The target is bacterial ferrous iron transport protein A.

Target sequence: MSGFVRHRPHRDEEGETNLAALAPGVAARVLHLYGGRELVTRLAALGFTPGTEVRVEQNFGRGPLIVNLRGTRLALGRRESGRVHVLPLE

Starting antibody Fv, with heavy (HC) and light (LC) chains each numbered sequentially: VH: QVQLVQSGAEVKKPGSSVKVSCKASGGTLSNLVVSWVRQAPGQGLEWMGGILLIGDIANYAQKFQGRVTITADESTSTAYMELSSLRSEDTAVYYCAREPPGYTPGNYEDVWGQGTMVTVSS VL: QSVLTQPPSVSGAPGQRVTISCTGGNSDIGDGSLIHWYQQLPGAAPKLLIYGNDQRPSGVPDRFSGSQSGTSASLAITGLQADDEADYYCQSFELVRILSFFGGGTQLTVL

Here is the predicted structure of the unmutated complex.
């Protein structure tokens, strides 16, 4: 019997990326932060904590990203943005 | 309208410390960062350090590391800058200011304190 | 450690366009940093002219404009007026590091 077996796409590993890789207009949810204690502490204090929604407003491929975090626009360096791992929202 | 009001002028001897206050009137100190900037007579602007008010996280210019401490008391809407081991070269006007945000729509207005003259003389 | 370099002076005649450059001494200065520009009249506190590379605060006329490319930034003043004679400073600021530098300043003379 040929049955139709549906897979839901499994997106956990394939969906995880970092802020620096997102196109402008993309919203995402913070998964976790990478870095030394000082960097992680500063990012968390700004509001980059697991579960928080962030939207990339500007990303020209060079220079800082402009992101919207809870209605606040922040400029992040590309190095720091690469350390904020996220799941893009569908 | 928010104003940043600084403590008055001070005359100090070399080797002593000074603590300058910066109090917000009509609002909060800032939405993110308060910076301290100084200007010696006839010289340019020099950033000394700043404090991220959420979490009370300060950082300082390398030149001042070890001599400067920046703090804030949100309950009194006051920031402080303390500079130790004063030298004659520290004679300057000291300003507190809201750090401009990374990006906003127009209509932003900067807010600087009026400045505090600190004179270090033997 | 970044150093922001500005020309010590620039000049122009009324009605002309002048530019004031601000260049970083380190390739990382444009990553995470935004550039602000200040005007300082004699005896006065600095006044913000441009923030976030290219944004004007309320009350700053559109003949002042800013731009940034790579590790360089520029302030342009068109329709130069006698009242533009002042010192001009660029500032870099990086939010996550809480780190900033001022340029050495540029004295603008209106001929």
């Amino acid at each position: 019997m040929s049955g139709f077996v549906r897979h839901r796409p499994h997106r956990d590993e394939e969906g995880e990326t970092n802020l620096a890789a997102l196109a402008p207009g993309v919203a995402a949810r913070v998964l976790h932060l990478y870095g030394g204690r000082e960097l992680v502490t500063r990012l968390a204090a700004l509001g980059f904590t697991p579960g928080t929604e962030v939207r990339v407003e500007q990303n020209f491929g060079r220079g800082p990203l402009i992101v919207n975090l809870r209605g606040t626009r922040l400029a992040l360096g590309r190095r720091e943005s690469g350390r904020v791992h996220v799941l893009p929202l569908e | 309208q928010v104003q940043l009001v600084q403590s008055g002028a001070e005359v100090k001897k070399p080797g002593s410390s000074v603590k300058v206050s910066c109090k917000a009137s009509g609002g909060t100190l800032s939405n993110l960062v308060v910076s301290w900037v100084r200007q010696a007579p006839g010289q340019g602007l020099e950033w000394m350090g700043g404090i991220l008010l959420i979490g009370d996280i300060a950082n300082y210019a390398q030149k001042f590391q070890g001599r400067v401490t920046i703090t804030a008391d949100e309950s009194t809407s006051t920031a402080y800058m303390e500079l130790s081991s004063l030298r004659s070269e520290d004679t300057a006007v000291y300003y507190c200011a809201r750090e401009p945000p990374g990006y906003t729509p127009g209509n932003y207005e900067d807010v600087w304190g009026q400045g505090t003259m600190v004179t270090v003389s033997s | 450690q970044s150093v922001l370099t500005q020309p010590p002076s620039v000049s122009g005649a009324p009605g002309q366009r002048v530019t004031i450059s601000c260049t970083g001494g380190n390739s990382d200065i444009g990553d995470g940093s935004l550039i602000h520009w200040y005007q300082q009249l004699p005896g006065a506190a600095p006044k913000l002219l441009i923030y976030g590379n290219d944004q004007r605060p309320s009350g700053v006329p559109d003949r002042f404009s800013g731009s940034q490319s790579g590790t360089s930034a520029s302030l342009a003043i068109t329709g130069l007026q006698a009242d533009d004679e002042a010192d001009y400073y660029c500032q870099s600021f990086e939010l996550v590091r809480i780190l900033s530098f001022f340029g050495g300043g540029t004295q603008l003379t209106v001929l």

Structures and outcomes here are computed, not measured, with each effect resting on how a predicted interface scores.

## Trial 1: HC 54 and LC 95

Q: What does HC Ile54Arg/LC Leu95Gly do to the starting design?

A: The pair is predicted to destabilize the complex greatly, leaving no reliable pose. HC Ile54 in CDR-H2 only grazes target Ala45, whereas LC Leu95 in CDR-L3 packs against target Leu46 and Leu74. Glycine probably leaves that hydrophobic patch uncovered, though arginine may also contribute.

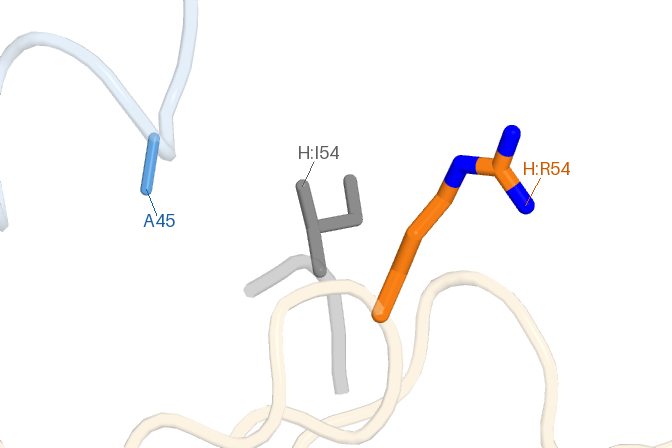
HC Ile54Arg overlaid on the earlier pose near target Ala45, with the old side chain gray, the new one orange and the target blue. Each close-up shows one of several predicted models, with close polar atoms joined by dashes; the text goes by what most predictions agree on, which may be fewer bonds.

## Trial 2: HC 58 and LC 31

Q: How does HC Ala58Leu/LC Asp31Ile fare?

A: It is far inferior by the score, with no dependable placement. HC Ala58 sits at the interface edge, brushing target Arg42. LC Asp31 in CDR-L1 hydrogen-bonds to the backbone of target Arg78. Isoleucine's side chain cannot form such a bond, which may outweigh removing a negative charge near target Glu80.

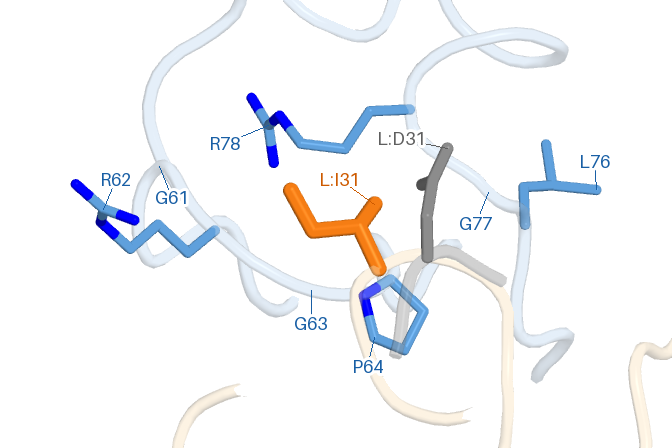
LC Asp31Ile overlaid on the earlier pose near target Gly63, Pro64 and Arg78.

## Trial 3: LC 34 and LC 95

Q: What follows from LC Leu34Phe/Leu95Ala?

A: A much weaker binder is expected, and its pose is uncertain. LC Leu34 rests on target Pro64 and Ala75, where a rigid ring might crowd the fit. Alanine at LC 95 is probably too short to bridge target Leu46 and Leu74.

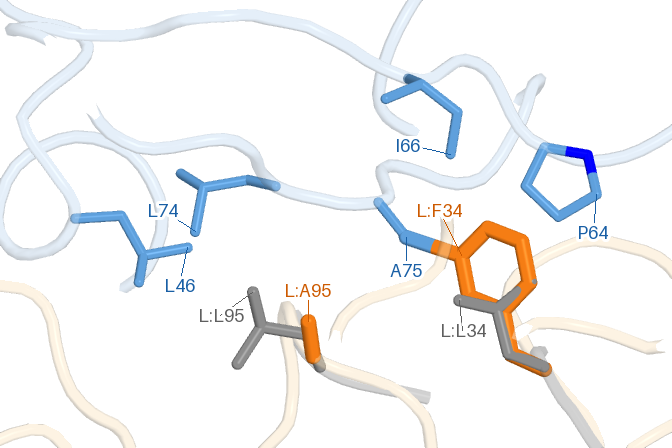
LC Leu34Phe/Leu95Ala with target Leu46, Pro64, Leu74 and Ala75.

## Trial 4: HC 32 and LC 97

Q: What is the effect of HC Leu32Glu/LC Arg97Gln?

A: Severe destabilization is predicted, and no convincing pose emerges. HC Leu32 in CDR-H1 lightly touches target Leu74, so glutamate could bring charge to a nonpolar surface. LC Arg97 bonds to target Arg42 through its backbone, which glutamine retains, so that contact alone does not explain the loss.

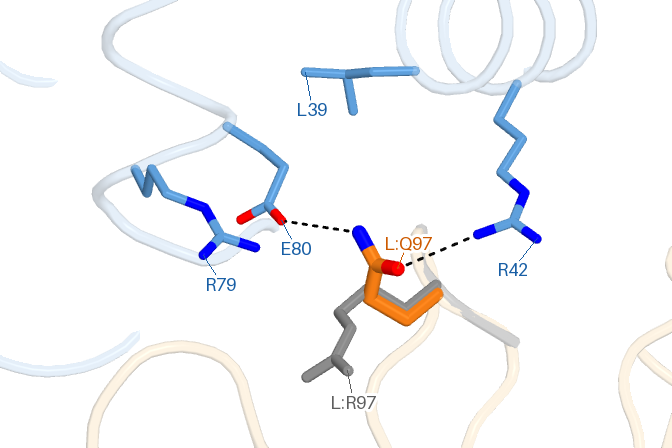
LC Arg97Gln with target Leu39, Arg42, Arg79 and Glu80.

## Trial 5: HC 103 and LC 32

Q: How does HC Tyr103Gln/LC Gly32Trp compare with the working design?

A: By the score it is greatly inferior, lacking a settled pose. HC Tyr103 in CDR-H3 lies against target Ile66 and Arg73, and glutamine offers less nonpolar surface. LC Gly32 skims target Pro64, Leu76 and Gly77, where tryptophan may find too little room.

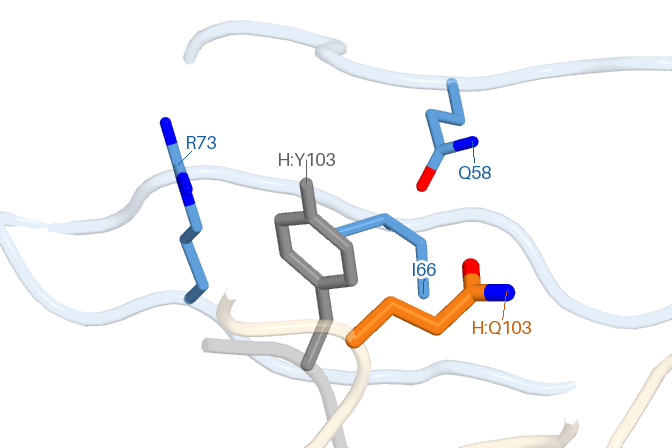
HC Tyr103Gln overlaid on the earlier pose beside target Gln58, Ile66 and Arg73.

## Trial 6: HC 103 and LC 33

Q: What happens with HC Tyr103Met/LC Ser33Thr?

A: Predicted stability is essentially unchanged, so the starting sequence remains the working design. HC Met103 keeps the packing on target Ile66 but loses Arg73, and LC Thr33 gives up serine's faint touch on target Pro64. Perhaps in compensation, HC Ile54 packs on target Ala45 and LC Val96 gains a backbone hydrogen bond to target Arg42. A ring at HC 103 appears dispensable here.

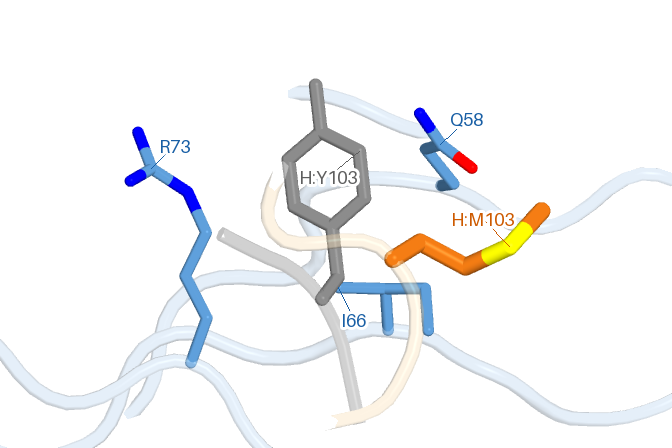
HC Tyr103Met beside target Gln58, Ile66 and Arg73.

## Trial 7: HC 103 and LC 94

Q: Where does HC Tyr103Asp/LC Glu94Asn leave the design?

A: It is expected to be a far weaker binder, with no trustworthy pose. Asparagine removes LC Glu94's like charge near target Glu80, which looks helpful on paper. However, short, charged aspartate probably cannot replace tyrosine's packing on target Ile66 and Arg73.

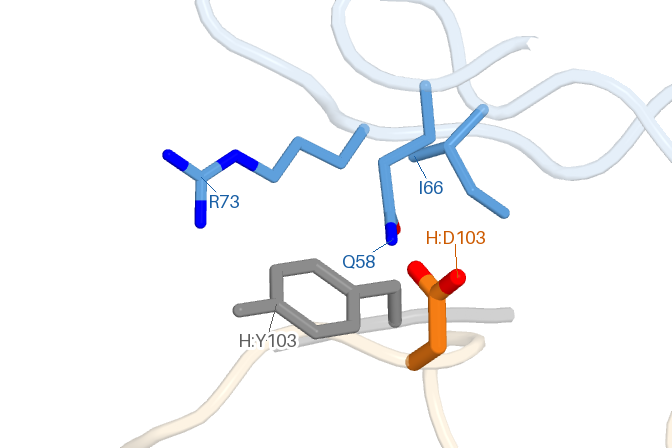
HC Tyr103Asp overlaid on the earlier pose beside target Gln58, Ile66 and Arg73.

## Trial 8: HC 52 and HC 54

Q: What comes of HC Leu52Pro/Ile54Glu?

A: These mutations are predicted to destabilize the complex sharply, and docking becomes unreliable. HC Leu52 packs against Leu46 on the target helix. Proline has less reach and could distort CDR-H2, while glutamate at HC 54 finds no complementary charge in target Ala45.

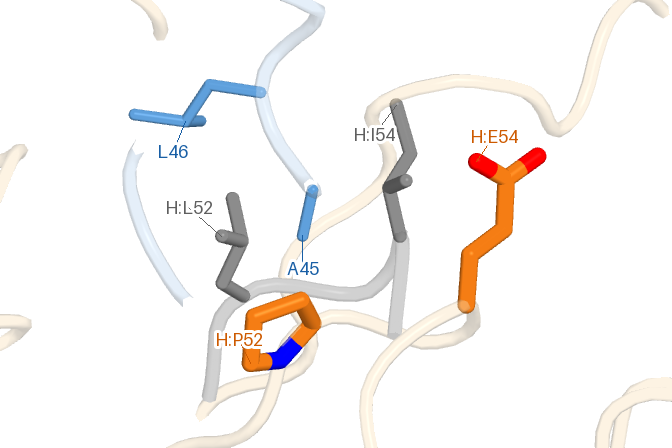
HC Leu52Pro/Ile54Glu with target Ala45 and Leu46.

## Trial 9: LC 95 and LC 97

Q: How does LC Leu95Val/Arg97Gly perform?

A: The variant is far inferior by the score and has no clear pose. Valine may fall short of target Leu46 and Leu74, and glycine could loosen the backbone that bonds to target Arg42. Glycine, alanine and valine at LC 95 all accompany large losses, suggesting that leucine's reach matters, although none is tested alone.

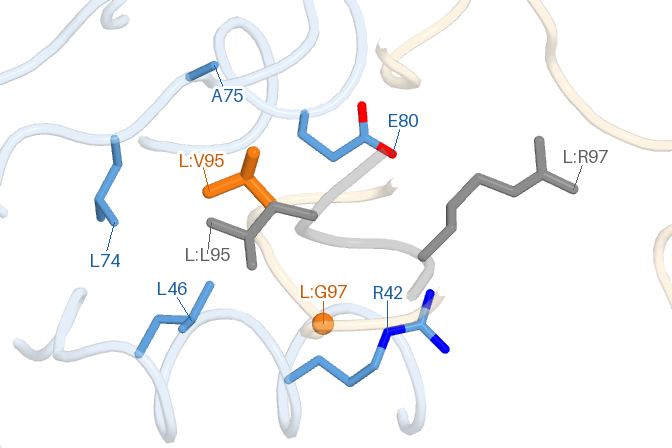
LC Leu95Val/Arg97Gly with target Arg42, Leu46, Leu74 and Glu80.

## Trial 10: LC 30 and LC 94

Q: What does LC Gly30Gln/Glu94Arg change?

A: Much weaker binding is expected, with the placement unresolved. LC Gly30 grazes the target loop at Gly63 and Pro64, and glutamine may crowd it. Arginine at LC 94 could attract target Glu80, but it is also bulkier, and any benefit fails to show in this pairing.

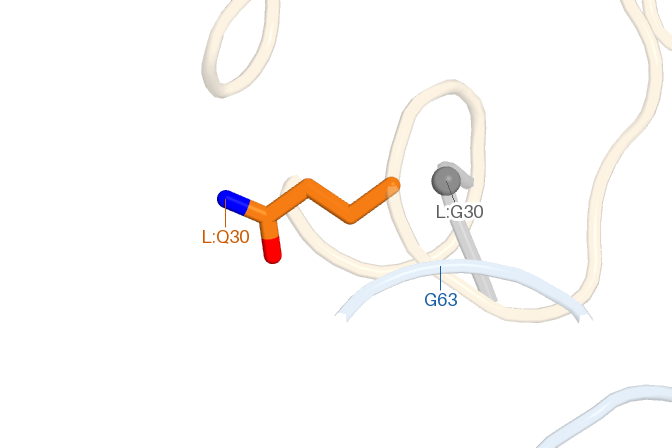
LC Gly30Gln overlaid on the earlier pose near target Gly63.

## Trial 11: HC 103 and LC 34

Q: What results from HC Tyr103Leu/LC Leu34Glu?

A: The prediction is a heavily destabilized complex without a credible pose. Glutamate would press a charge against nonpolar target Pro64 and Ala75, a plausible cause. Branched leucine may also fit target Ile66 and Arg73 less well than tyrosine does.

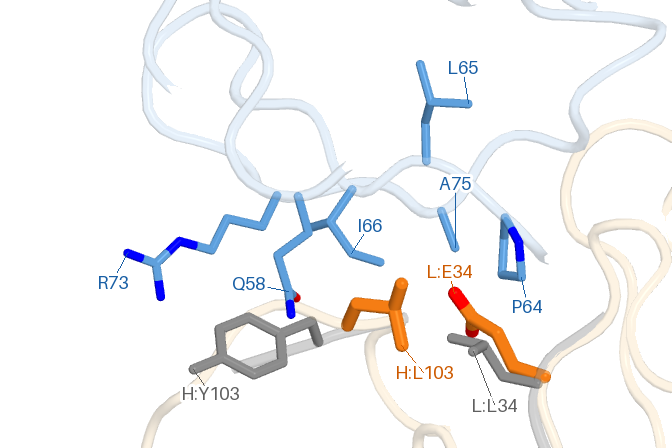
HC Tyr103Leu/LC Leu34Glu overlaid on the earlier pose near target Pro64, Ile66, Arg73 and Ala75.

## Trial 12: HC 54 and LC 32

Q: How does HC Ile54Lys/LC Gly32Ser turn out?

A: It is predicted to stabilize the complex and becomes the working design. Where glycine made only light contact, LC Ser32 packs on target Gly77 and hydrogen-bonds to target Glu80 and the backbone of Arg78 and Arg79. A small polar side chain seems to suit this spot better than tryptophan. HC Lys54 merely brushes target Ala45 and Leu46, and its share of the gain is unknown.

Nearby, LC Asp31 now bonds to the backbone of target Gly63, and its link to target Arg78 becomes backbone-to-backbone. HC Ile57 adds packing on target Thr41.

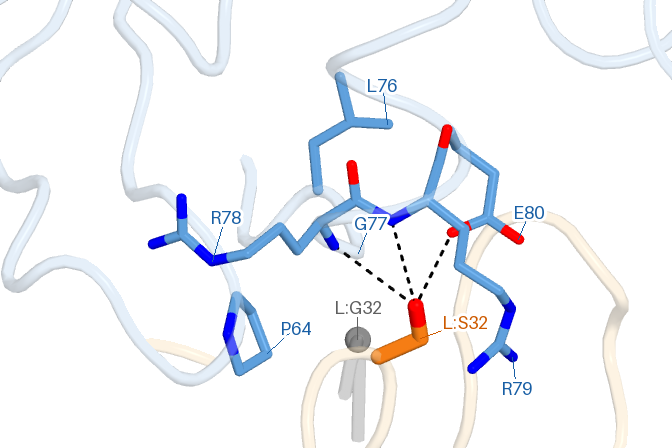
LC Gly32Ser with target Gly77, Arg78, Arg79 and Glu80.

## Trial 13: HC 52 and LC 31

Q: What does HC Leu52Val/LC Asp31Asn do to this working design?

A: It makes it far inferior by the score, with no firm pose. Valine may not reach target Leu46 as HC Leu52 does. Asparagine resembles LC Asp31 in shape but lacks its charge, possibly weakening the hold on target Gly63 and Arg78. Even conservative changes can be costly together.

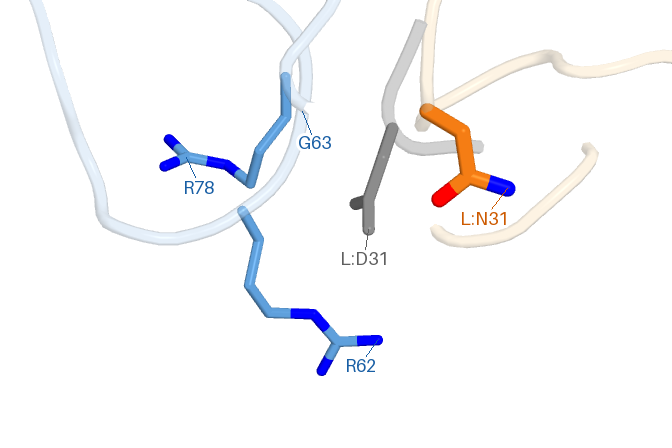
LC Asp31Asn with target Arg62, Gly63 and Arg78.

## Trial 14: HC 103 and LC 97

Q: What is the outcome of HC Tyr103Trp/LC Arg97Trp?

A: This variant is expected to be a stronger binder and takes over as the working design. LC Trp97 keeps the backbone bond to target Arg42, packs along target Glu38, Leu39 and Arg42, and hydrogen-bonds to target Glu80. It also removes a positive charge near target Arg79. Glutamine and glycine remove that charge too, so the broad ring may be what matters. HC Trp103 stays on target Arg73 but leaves Ile66, and neither mutation can be credited alone.

Elsewhere, LC Val96 shifts its packing from target Leu43 to Arg42, LC Ser32 loses its bond to target Glu80, and HC Ile57 leaves target Thr41.

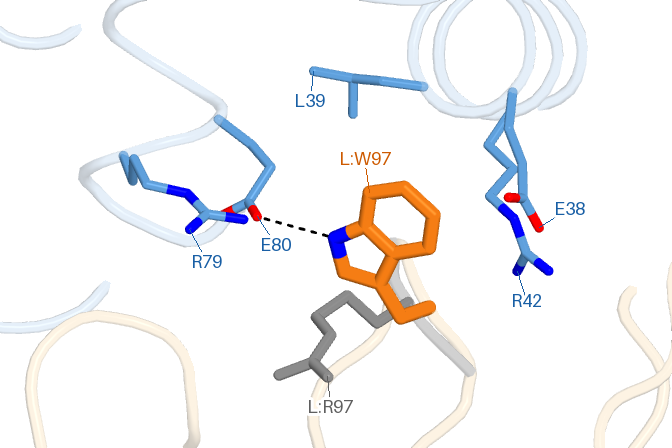
LC Arg97Trp with target Glu38, Leu39, Arg42, Arg79 and Glu80.

## Trial 15: HC 55 and LC 34

Q: How does HC Gly55Arg/LC Leu34Thr compare?

A: It is inferior by the score and is not carried forward. HC Arg55 turns glycine's light touch on target Ala45 into packing and a hydrogen bond to its backbone. LC Ser32 regains target Glu80, and LC Val96 returns from target Arg42 to Leu43. Yet LC Thr34 only grazes target Pro64 and Ala75, and losing leucine's packing there probably outweighs the gains.

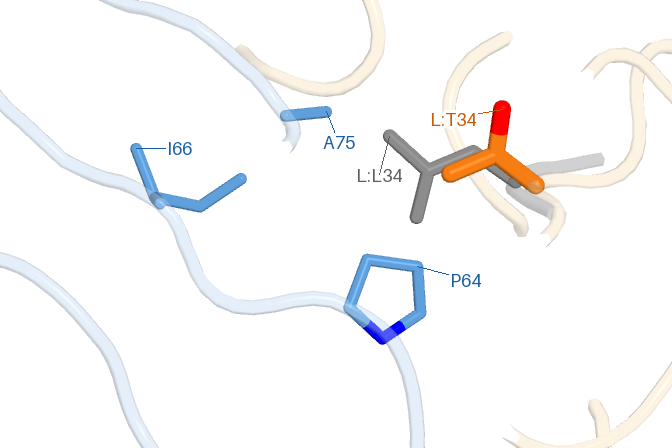
LC Leu34Thr with target Pro64, Ile66 and Ala75.

## What this target wants

The best design combines HC Ile54Lys/Tyr103Trp with LC Gly32Ser/Arg97Trp. It is far superior to the start by the score, though its predicted interface is only moderately confident.

Final sequence: VH: QVQLVQSGAEVKKPGSSVKVSCKASGGTLSNLVVSWVRQAPGQGLEWMGGILLKGDIANYAQKFQGRVTITADESTSTAYMELSSLRSEDTAVYYCAREPPGWTPGNYEDVWGQGTMVTVSS VL: QSVLTQPPSVSGAPGQRVTISCTGGNSDIGDSSLIHWYQQLPGAAPKLLIYGNDQRPSGVPDRFSGSQSGTSASLAITGLQADDEADYYCQSFELVWILSFFGGGTQLTVL

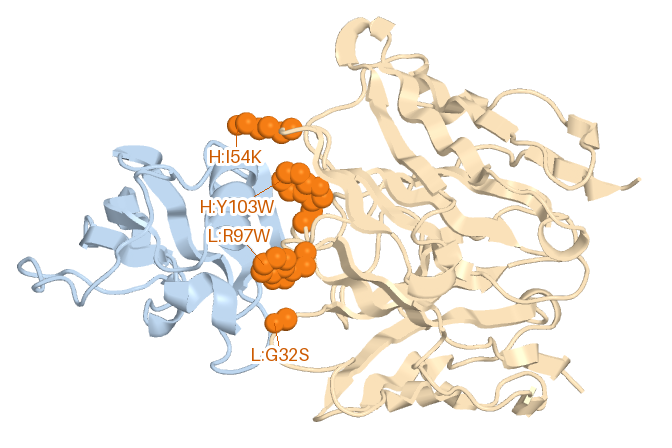
The whole final complex, with the target pale blue, the binder pale orange and the changed side chains as orange spheres.

The predictions favor leucines on the target's nonpolar surfaces: HC 52 on Leu46, LC 95 across Leu46 and Leu74, and LC 34 on Pro64 and Ala75. They favor tryptophan at LC 97 along the target helix from Glu38 to Arg42, with HC Ile57 and LC Val96 also covering Arg42. At HC 103, tryptophan, tyrosine or methionine can serve, resting on target Arg73, Ile66 or both.

Among polar contacts, they favor LC Asp31 bonding to the backbone of target Gly63 and Arg78, and HC Pro101 pairing its backbone with target Ala75. LC 32 seems to need a small residue, and serine belongs to an improved design, although its hydrogen bonds are not among the final model's main contacts.

With every mutation tested in a pair, the cautions are inferences: avoid shortening the packing leucines, placing charge against nonpolar patches, or crowding LC 30 and 32.